# Changing a minibinder against a Shewanella phage integrase

The target is a phage integrase family protein from Shewanella benthica, possibly just one domain of it.

Target sequence: MSLLPFLTKLEVKNLLEALNYEEQIYQDVIKMLLLIGQRKSCVFAMEWREVDHERGVWIIPTSKMKAKRPHAVPLTVEVMEILKRRSQEAKRGEKYVFPANRSHSGPCVL

Starting minibinder: DEEIKELVRRAGPDYKLGHMLLDDLAFLKNYLAGLERKRAIIGTGDPDLEADIRFMEKRVAAARRVITRIATKVIREKEAAQ

Co-folded model of the target and the binder:
Amino acid sequence: MSLLPFLTKLEVKNLLEALNYEEQIYQDVIKMLLLIGQRKSCVFAMEWREVDHERGVWIIPTSKMKAKRPHAVPLTVEVMEILKRRSQEAKRGEKYVFPANRSHSGPCVL
Amino acid sequence: DEEIKELVRRAGPDYKLGHMLLDDLAFLKNYLAGLERKRAIIGTGDPDLEADIRFMEKRVAAARRVITRIATKVIREKEAAQ
Repeated sequence: MSLLPFLTKLEVKNLLEALNYEEQIYQDVIKMLLLIGQRKSCVFAMEWREVDHERGVWIIPTSKMKAKRPHAVPLTVEVMEILKRRSQEAKRGEKYVFPANRSHSGPCVL
Repeated sequence: DEEIKELVRRAGPDYKLGHMLLDDLAFLKNYLAGLERKRAIIGTGDPDLEADIRFMEKRVAAARRVITRIATKVIREKEAAQ
């Protein structure tokens, strides 16, 4: 379910203000959901290897979408800023952009 | 979470963001309950399971705070507009 079609400008503003006091990774994943408009399950499971920095796209593999071919999502400036922040906090070898715990063994659930 | 549900109800029946966030909170609580059931079976000695539980407790707490902040702000803004 995409969040963008159901939220007014005021609702987005209120959500972002409420998030300011929370941990950065929680803020970042919610902002990513708002900006990209992809399914929560795809965003929560975003992997670093799926990001093509040279082309400026996120390539969602067919295994994560019931589709015949991979889906390329353009990365906007704000999305790239989130990815930069996540990469600065990532442990070496981390698979996920939004890891679920300190061991980084799985994707962020929300 | 009856208090949080009441805040969302007071914010209005058409408050889609609040109801979506309540659904997300319910999902997080169910996920945490599943981890707690696993701990009841395998015991408290698995440090990865304990870390996952602590992480999910933090997520549930954060979700509660976010919903409370938003619903309270919406209620106050509606009252000021009247």

All structures here are computer models of binder and target together, and the binding outcomes are predicted from them rather than measured.

## Trial 1: Leu17Asp

Leu17, on the binder's second helix, rests against the target's Leu7, Glu11 and Leu15 and makes a backbone hydrogen bond to Glu11. When it becomes aspartate, computed binding goes down, and the starting design remains the baseline. The variant has no reliable placement on the target, probably because a negative charge is ill suited to a spot among leucines and beside a glutamate.

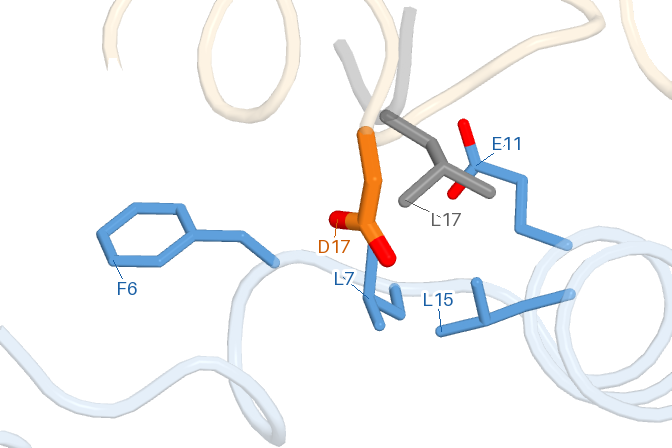
Leu17Asp laid onto the earlier pose, with the old side chain gray, the new one orange, and target residues Phe6, Leu7, Glu11 and Leu15 blue. Only one of the repeated predictions is pictured each time, with dashes for its possible hydrogen bonds; the text follows the consensus of the predictions, so the two can differ.

## Trial 2: Val74Leu

On the binder's third helix, Val74 only grazes the target's Asn14. This trial lengthens it to leucine. Predicted affinity rises, and the change enters the baseline.

Leu74 makes equally little contact, but the binder's neighboring Lys73 gains a hydrogen bond to that asparagine. Meanwhile, binder Phe27 and Tyr31 leave target Val109, and binder Asp52 loses its hydrogen bond to target Asn101. Any benefit seems indirect, perhaps from how the helix sits.

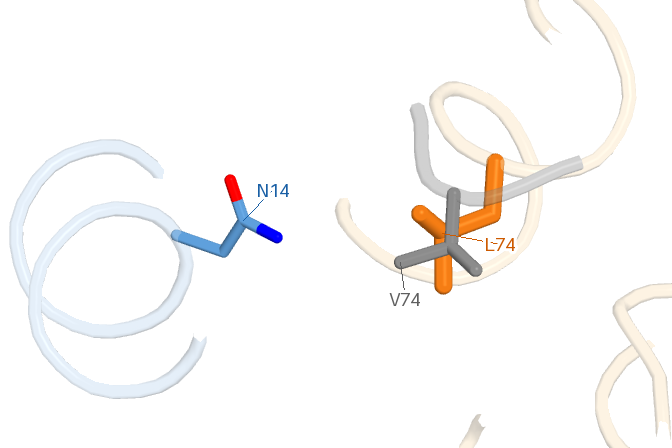
Val74Leu beside the target's Asn14.

## Trial 3: Leu17Pro

Proline now replaces the binder's Leu17, which lies against target Leu7, Glu11 and Leu15. The result is probably inferior by the score, and the baseline stands.

The proline keeps the first two partners but loses Leu15. The binder also shifts, bringing its Met20, Leu21 and Phe27 against the target's Leu34, Leu15 and Phe44, respectively. Proline's shorter reach and its tendency to distort helices may outweigh those gains.

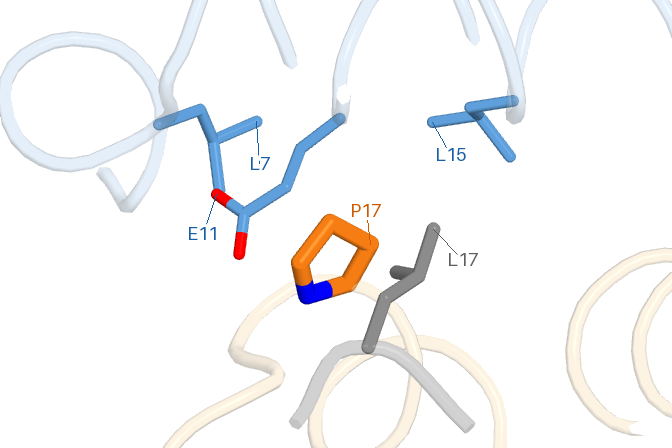
Leu17Pro with the target's Leu7, Glu11 and Leu15.

## Trial 4: Leu28Gln

Leu28, on the binder's second helix, brushes the target's Pro107 and Val109. Swapping it for glutamine leaves computed binding about level, so leucine stays. Gln28 meets target Leu110, while the binder's Tyr31 and Met56 settle against target Val109. In this pose, the position seems too lightly engaged for polarity to matter much.

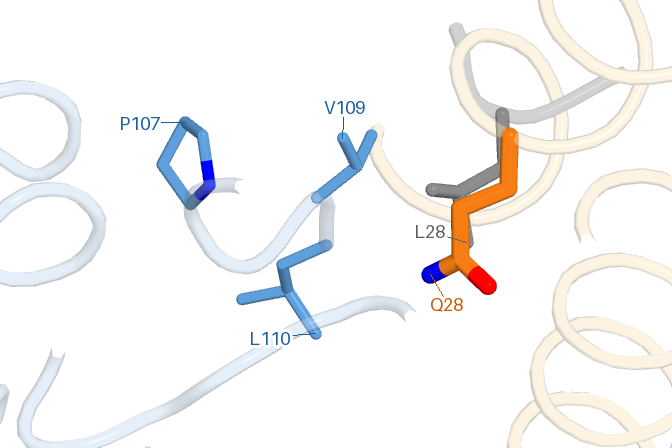
Leu28Gln near target residues Pro107, Val109 and Leu110.

## Trial 5: Phe27Tyr, Lys58Glu and Arg65Tyr

The binder's Phe27, which contacts target Pro107, becomes tyrosine. On its third helix, Lys58, just within reach of target Glu23 and Tyr26, becomes glutamate, and Arg65, salt-bridged to target Glu22, becomes tyrosine.

Predicted affinity falls sharply, and none of the changes is kept. No dependable complex emerges. Removing two positive charges and adding a negative one near the target's glutamates is a plausible cause, though no single change can be blamed.

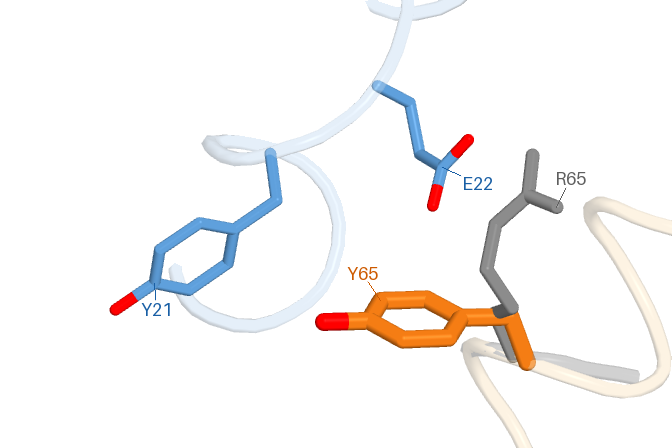
Arg65Tyr laid onto the earlier pose, with target Tyr21 and Glu22.

## Trial 6: Tyr31Trp, Met56Tyr and Ala62Glu

Neither Tyr31 nor Met56 of the binder touches the target consistently, whereas its Ala62 sits against target Tyr26. They become tryptophan, tyrosine and glutamate, respectively. The combination is predicted to be severely damaging and is dropped. With no trustworthy pose to inspect, the cause is uncertain: the glutamate may repel the target's Glu22 and Glu23, or the larger rings may not fit.

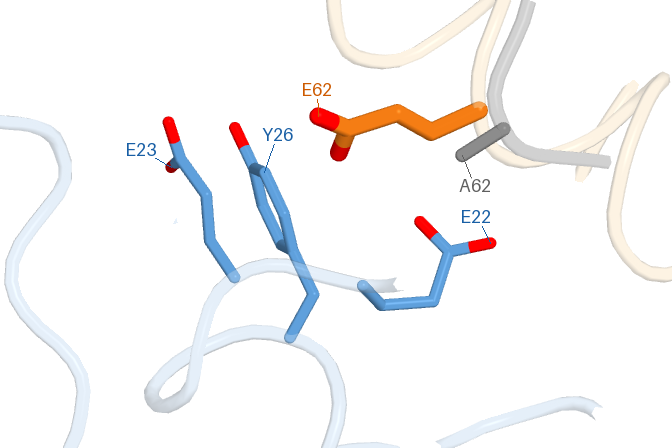
Ala62Glu with the target's Glu22, Glu23 and Tyr26.

## Trial 7: Leu17Tyr

Tyrosine takes the place of binder Leu17 among the target's Leu7, Glu11 and Leu15. Computed binding goes down steeply, so leucine is retained. The variant cannot be placed with confidence. Taken with aspartate and proline, this suggests that the site prefers a nonpolar side chain of about leucine's size and shape.

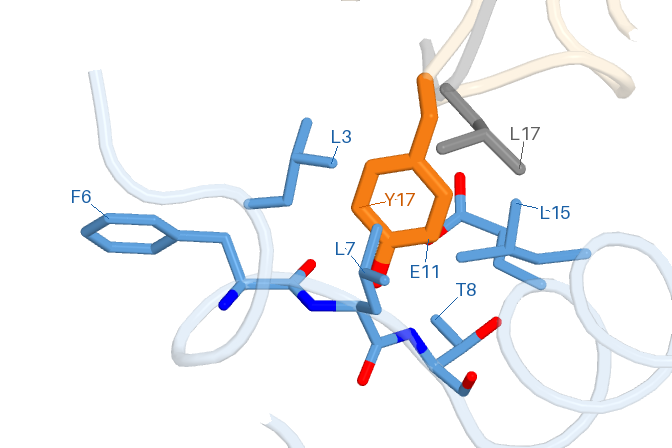
Leu17Tyr overlaid on the earlier pose, among target residues including Leu7, Glu11 and Leu15.

## Trial 8: Ile4Leu, Lys16Arg and Lys38Arg

Ile4, on the binder's first helix, becomes leucine, and Lys16 and Lys38, on its second, become arginines. Of these, only Lys16 has even a light contact, with target Glu11. The variant is superior by the score, and all three changes carry forward.

Arg16 lies against Glu11, forms a salt bridge with it and hydrogen-bonds to the backbone of target Phe6. Binder Asp52 also regains its hydrogen bond to target Asn101, while Leu4 and Arg38 find no steady partner. Arginine's broad charged tip can engage several groups at once, which makes Arg16 an appealing explanation, but it is not tested alone.

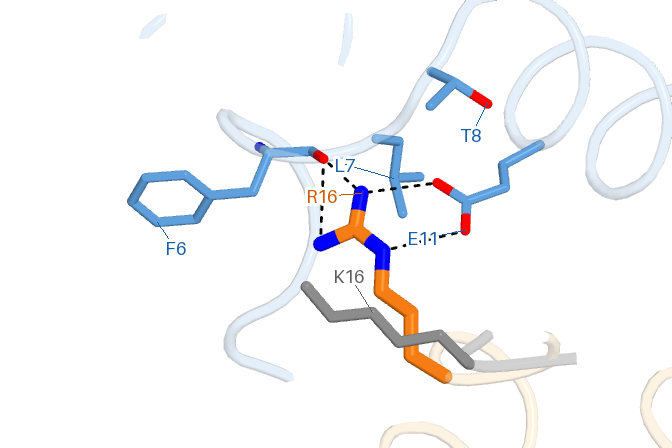
Lys16Arg with target residues Phe6, Leu7, Thr8 and Glu11.

## Trial 9: Asp52Glu, Phe55Tyr and Arg65Gln

These changes all lie on the binder's third helix. Asp52, hydrogen-bonded to target Asn101, becomes glutamate; Phe55, resting on target Ala100 and Asn101, becomes tyrosine; and Arg65, paired with target Glu22, becomes glutamine.

Predicted affinity falls a long way, leaving the baseline as it is. There is no convincing bound arrangement. As in trial 5, the charge at position 65 is gone, but crowding of the target's loop by two longer side chains could matter as much.

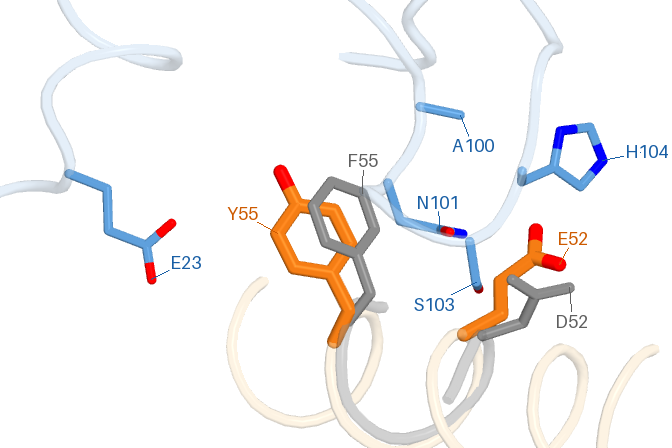
Phe55Tyr and Asp52Glu laid onto the earlier pose, near target Ala100, Asn101 and Ser103.

## Trial 10: Val66Leu

Val66, on the binder's third helix, touches the target's Ala18. Enlarging it to leucine is predicted to be damaging, and valine stays. Leu66 reaches target Leu15 and Leu19 as well as Ala18, but binder Arg16 no longer lies against target Glu11. The extra bulk may nudge the binder out of position, so touching more residues need not mean a better fit.

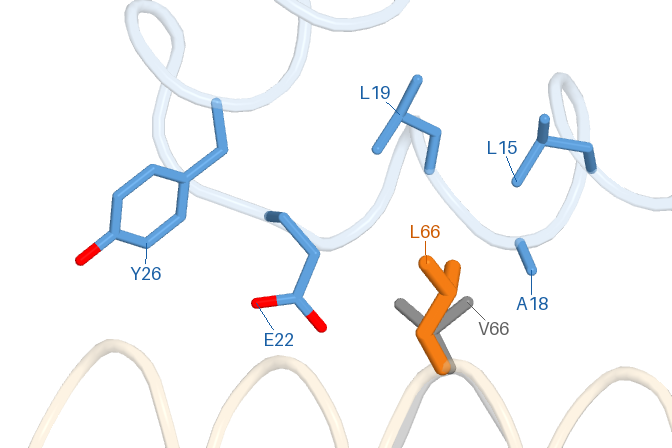
Val66Leu with the target's Leu15, Ala18, Leu19, Glu22 and Tyr26.

## Trial 11: Leu21Val, Ala62Ser and Ile70Ser

The binder's Leu21, which has no steady target partner, becomes valine. Serines replace its Ala62, against target Tyr26, and its Ile70, against target Asn14, Leu15 and Ala18. This design is far inferior by the score and is set aside. It finds no reliable pose. Losing isoleucine's nonpolar bulk against the target helix is a reasonable suspect, although the changes are not separated.

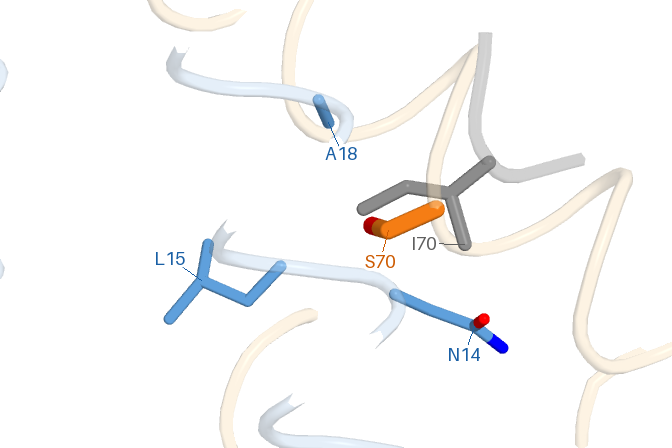
Ile70Ser facing target Asn14, Leu15 and Ala18.

## Trial 12: Met20Phe, Ala62Pro and Arg69Leu

Binder Met20, touching target Leu3, becomes phenylalanine, and Ala62, touching target Tyr26, becomes proline. Leucine replaces binder Arg69, which lies along target Ala18 and Tyr21, hydrogen-bonds to the Ala18 backbone and forms a salt bridge with Glu22. Computed binding goes down, and the baseline holds.

Phe20 adds target Leu33 and Leu34 as partners, and Pro62 adds Glu22, but Leu69 keeps only the arginine's nonpolar contacts. Nearby contacts rearrange too, with binder Leu17 trading target Leu7 for Leu15 and Leu34. The lost polar bonds, or a proline in mid-helix, may cost more than the new packing returns.

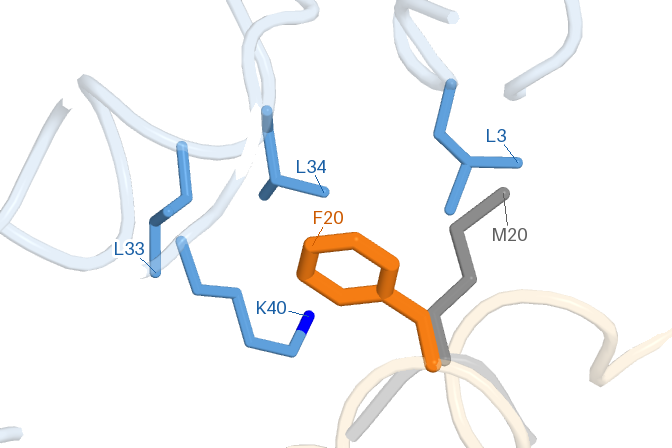
Met20Phe with target Leu3, Leu33, Leu34 and Lys40, the old binder laid onto the new pose.

## Trial 13: Met20Gln, Ala62Ser and Ala63Leu

Here the binder's Met20, against target Leu3, becomes glutamine. Its Ala62, resting on target Tyr26, becomes serine, and its Ala63, skimming the same tyrosine, becomes leucine. Predicted affinity hardly moves, and the changes are not adopted.

Ser62 keeps Tyr26 and adds a hydrogen bond to target Glu22, while Gln20 and Leu63 only graze target Leu3 and Leu110, respectively. Small gains and losses may cancel. The result also makes Ala62Ser a less likely cause of the fall in trial 11.

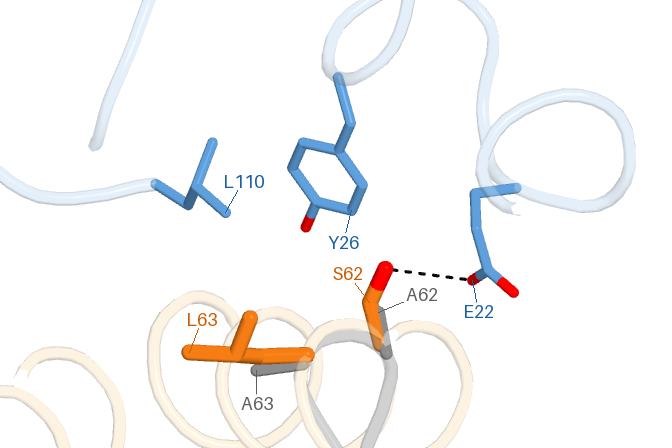
Ala62Ser and Ala63Leu with the target's Glu22, Tyr26 and Leu110.

## Trial 14: Arg59Leu

Arg59, on the binder's third helix, hydrogen-bonds to the backbone of target Val109 and leans on Leu110. With leucine in its place, predicted affinity rises greatly, and this becomes the baseline.

Leu59 nestles among the target's Tyr26, Val29 and Phe44, and the binder shifts. Its Leu17 and Met20 reach target Leu34, and Met20 also meets target Phe6, while Asp52 and Phe55 give up their earlier interactions with target Asn101. Probably the long, charged arginine kept the binder off a hydrophobic patch that leucine can cover comfortably.

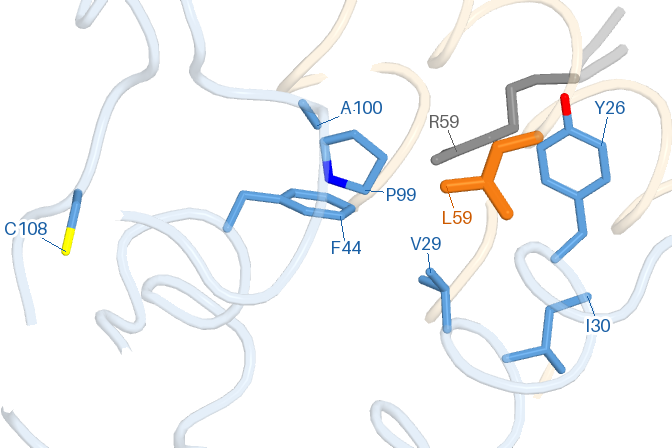
Arg59Leu among target residues including Tyr26, Val29, Ile30 and Phe44.

## Trial 15: Val66His

In the shifted pose, binder Val66 contacts target Ala18 and Leu19. Histidine here is predicted to be highly damaging and is not kept. The variant has no well-defined place on the target. A polar ring probably suits this snug, nonpolar spot even less than the extra bulk of leucine.

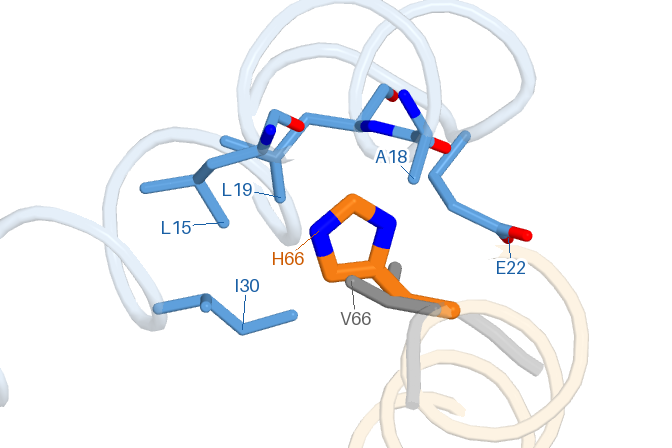
Val66His overlaid on the earlier pose, near target Leu15, Ala18 and Leu19.

## Trial 16: Asp24Phe, Arg38Met and Phe55Leu

Binder Asp24, which touches target Leu33 and forms a salt bridge with Lys40, becomes phenylalanine. Arg38, now against target Ser105, becomes methionine. Phe55, lodged among target Ile25, Tyr26, Pro99 and Ala100, becomes leucine. Computed binding goes down by a wide margin, so the baseline is unchanged.

Phe24 meets target Ile30, Leu33 and Leu34 but cannot form the salt bridge. Met38 has no steady contact, Leu55 retains only Tyr26 and Ala100, and the binder's Leu17 and Met20 leave Leu34. The missing charge pair and the smaller side chain at 55 could both contribute.

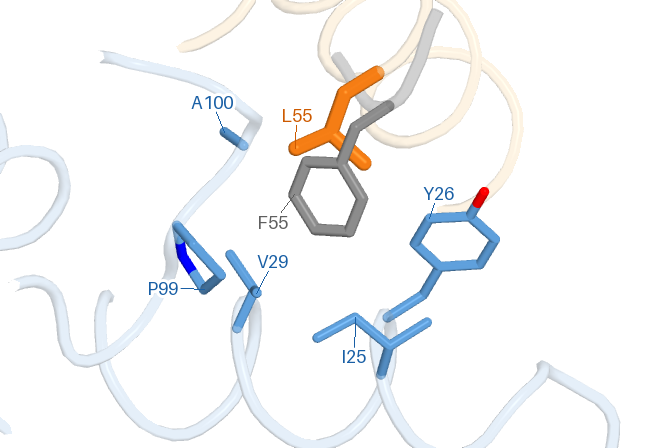
Phe55Leu with target Ile25, Tyr26, Val29, Pro99 and Ala100.

## Trial 17: Gly18Leu

Gly18, on the binder's second helix, makes no lasting target contact. Leucine is predicted to be tolerated, with essentially no change, and the baseline keeps glycine. Leu18 also stays clear of the target. Binder Tyr15 picks up target Glu11 and Asn14, while Arg16 exchanges its packing and salt bridge with Glu11 for a backbone hydrogen bond, perhaps an even trade.

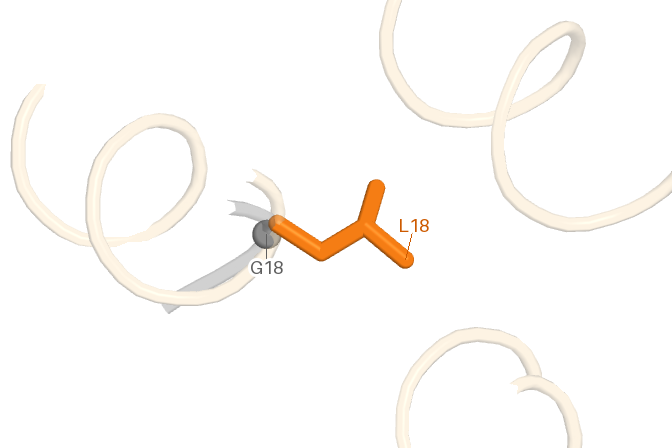
Gly18Leu, with no target residue close enough to be drawn.

## Trial 18: Tyr31Leu, Asp48Tyr and Val66Tyr

The binder's Tyr31 now touches target Phe44, Ala100, Gly106 and Pro107 and hydrogen-bonds to the Ala100 backbone. It becomes leucine, while tyrosines replace binder Asp48, beside target Arg102 and Ser103, and Val66, beside target Ala18 and Leu19. Predicted affinity falls, and the changes are discarded.

Leu31 holds only Phe44 and Tyr48 only Arg102, though Tyr66 adds target Ile30. A looser hold on the target's loop may explain the result, as may added bulk at 66.

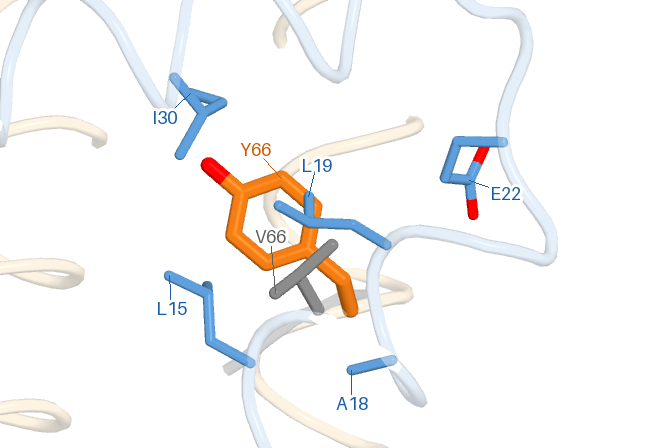
Val66Tyr with the target's Leu15, Ala18, Leu19, Glu22 and Ile30.

## The resulting design

The best design is the one from trial 14. It carries Ile4Leu, Lys16Arg, Lys38Arg, Arg59Leu and Val74Leu, and its predicted affinity is far above that of the start.

Final sequence: DEELKELVRRAGPDYRLGHMLLDDLAFLKNYLAGLERRRAIIGTGDPDLEADIRFMEKLVAAARRVITRIATKLIREKEAAQ

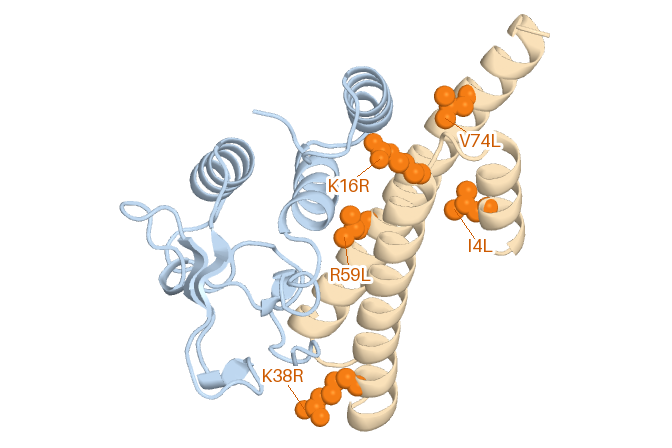
The whole final complex, with the target pale blue, the binder pale orange and the side chains that differ from the start as orange spheres.

## What this target wants from a binder

The predictions favor closely fitting nonpolar side chains along the binder's second and third helices. The clearest evidence comes from single changes: leucine at 59 against target Tyr26, Val29 and Phe44; leucine at 17 against target Leu7, Leu15 and Leu34; and compact valine at 66 against target Ala18 and Leu19.

Contacts and grouped changes offer less direct support for the binder's Ile70 on target Leu15, a small residue at 62 beside target Tyr26, and aromatic rings at 27, 31 and 55, which between them cover target Phe44 and the loop around Ala100. On similar evidence, the predictions favor complementary charges around this core: binder Arg16 with target Glu11, Asp24 with target Lys40, Asp52 with target Arg102, and Arg65 and Arg69 with target Glu22.

They disfavor arginine at 59, larger residues at 66, and aspartate, tyrosine or probably proline at 17. Combinations that remove the salt bridges to target Glu22 or Lys40 also lower predicted affinity, even when they add nonpolar contact.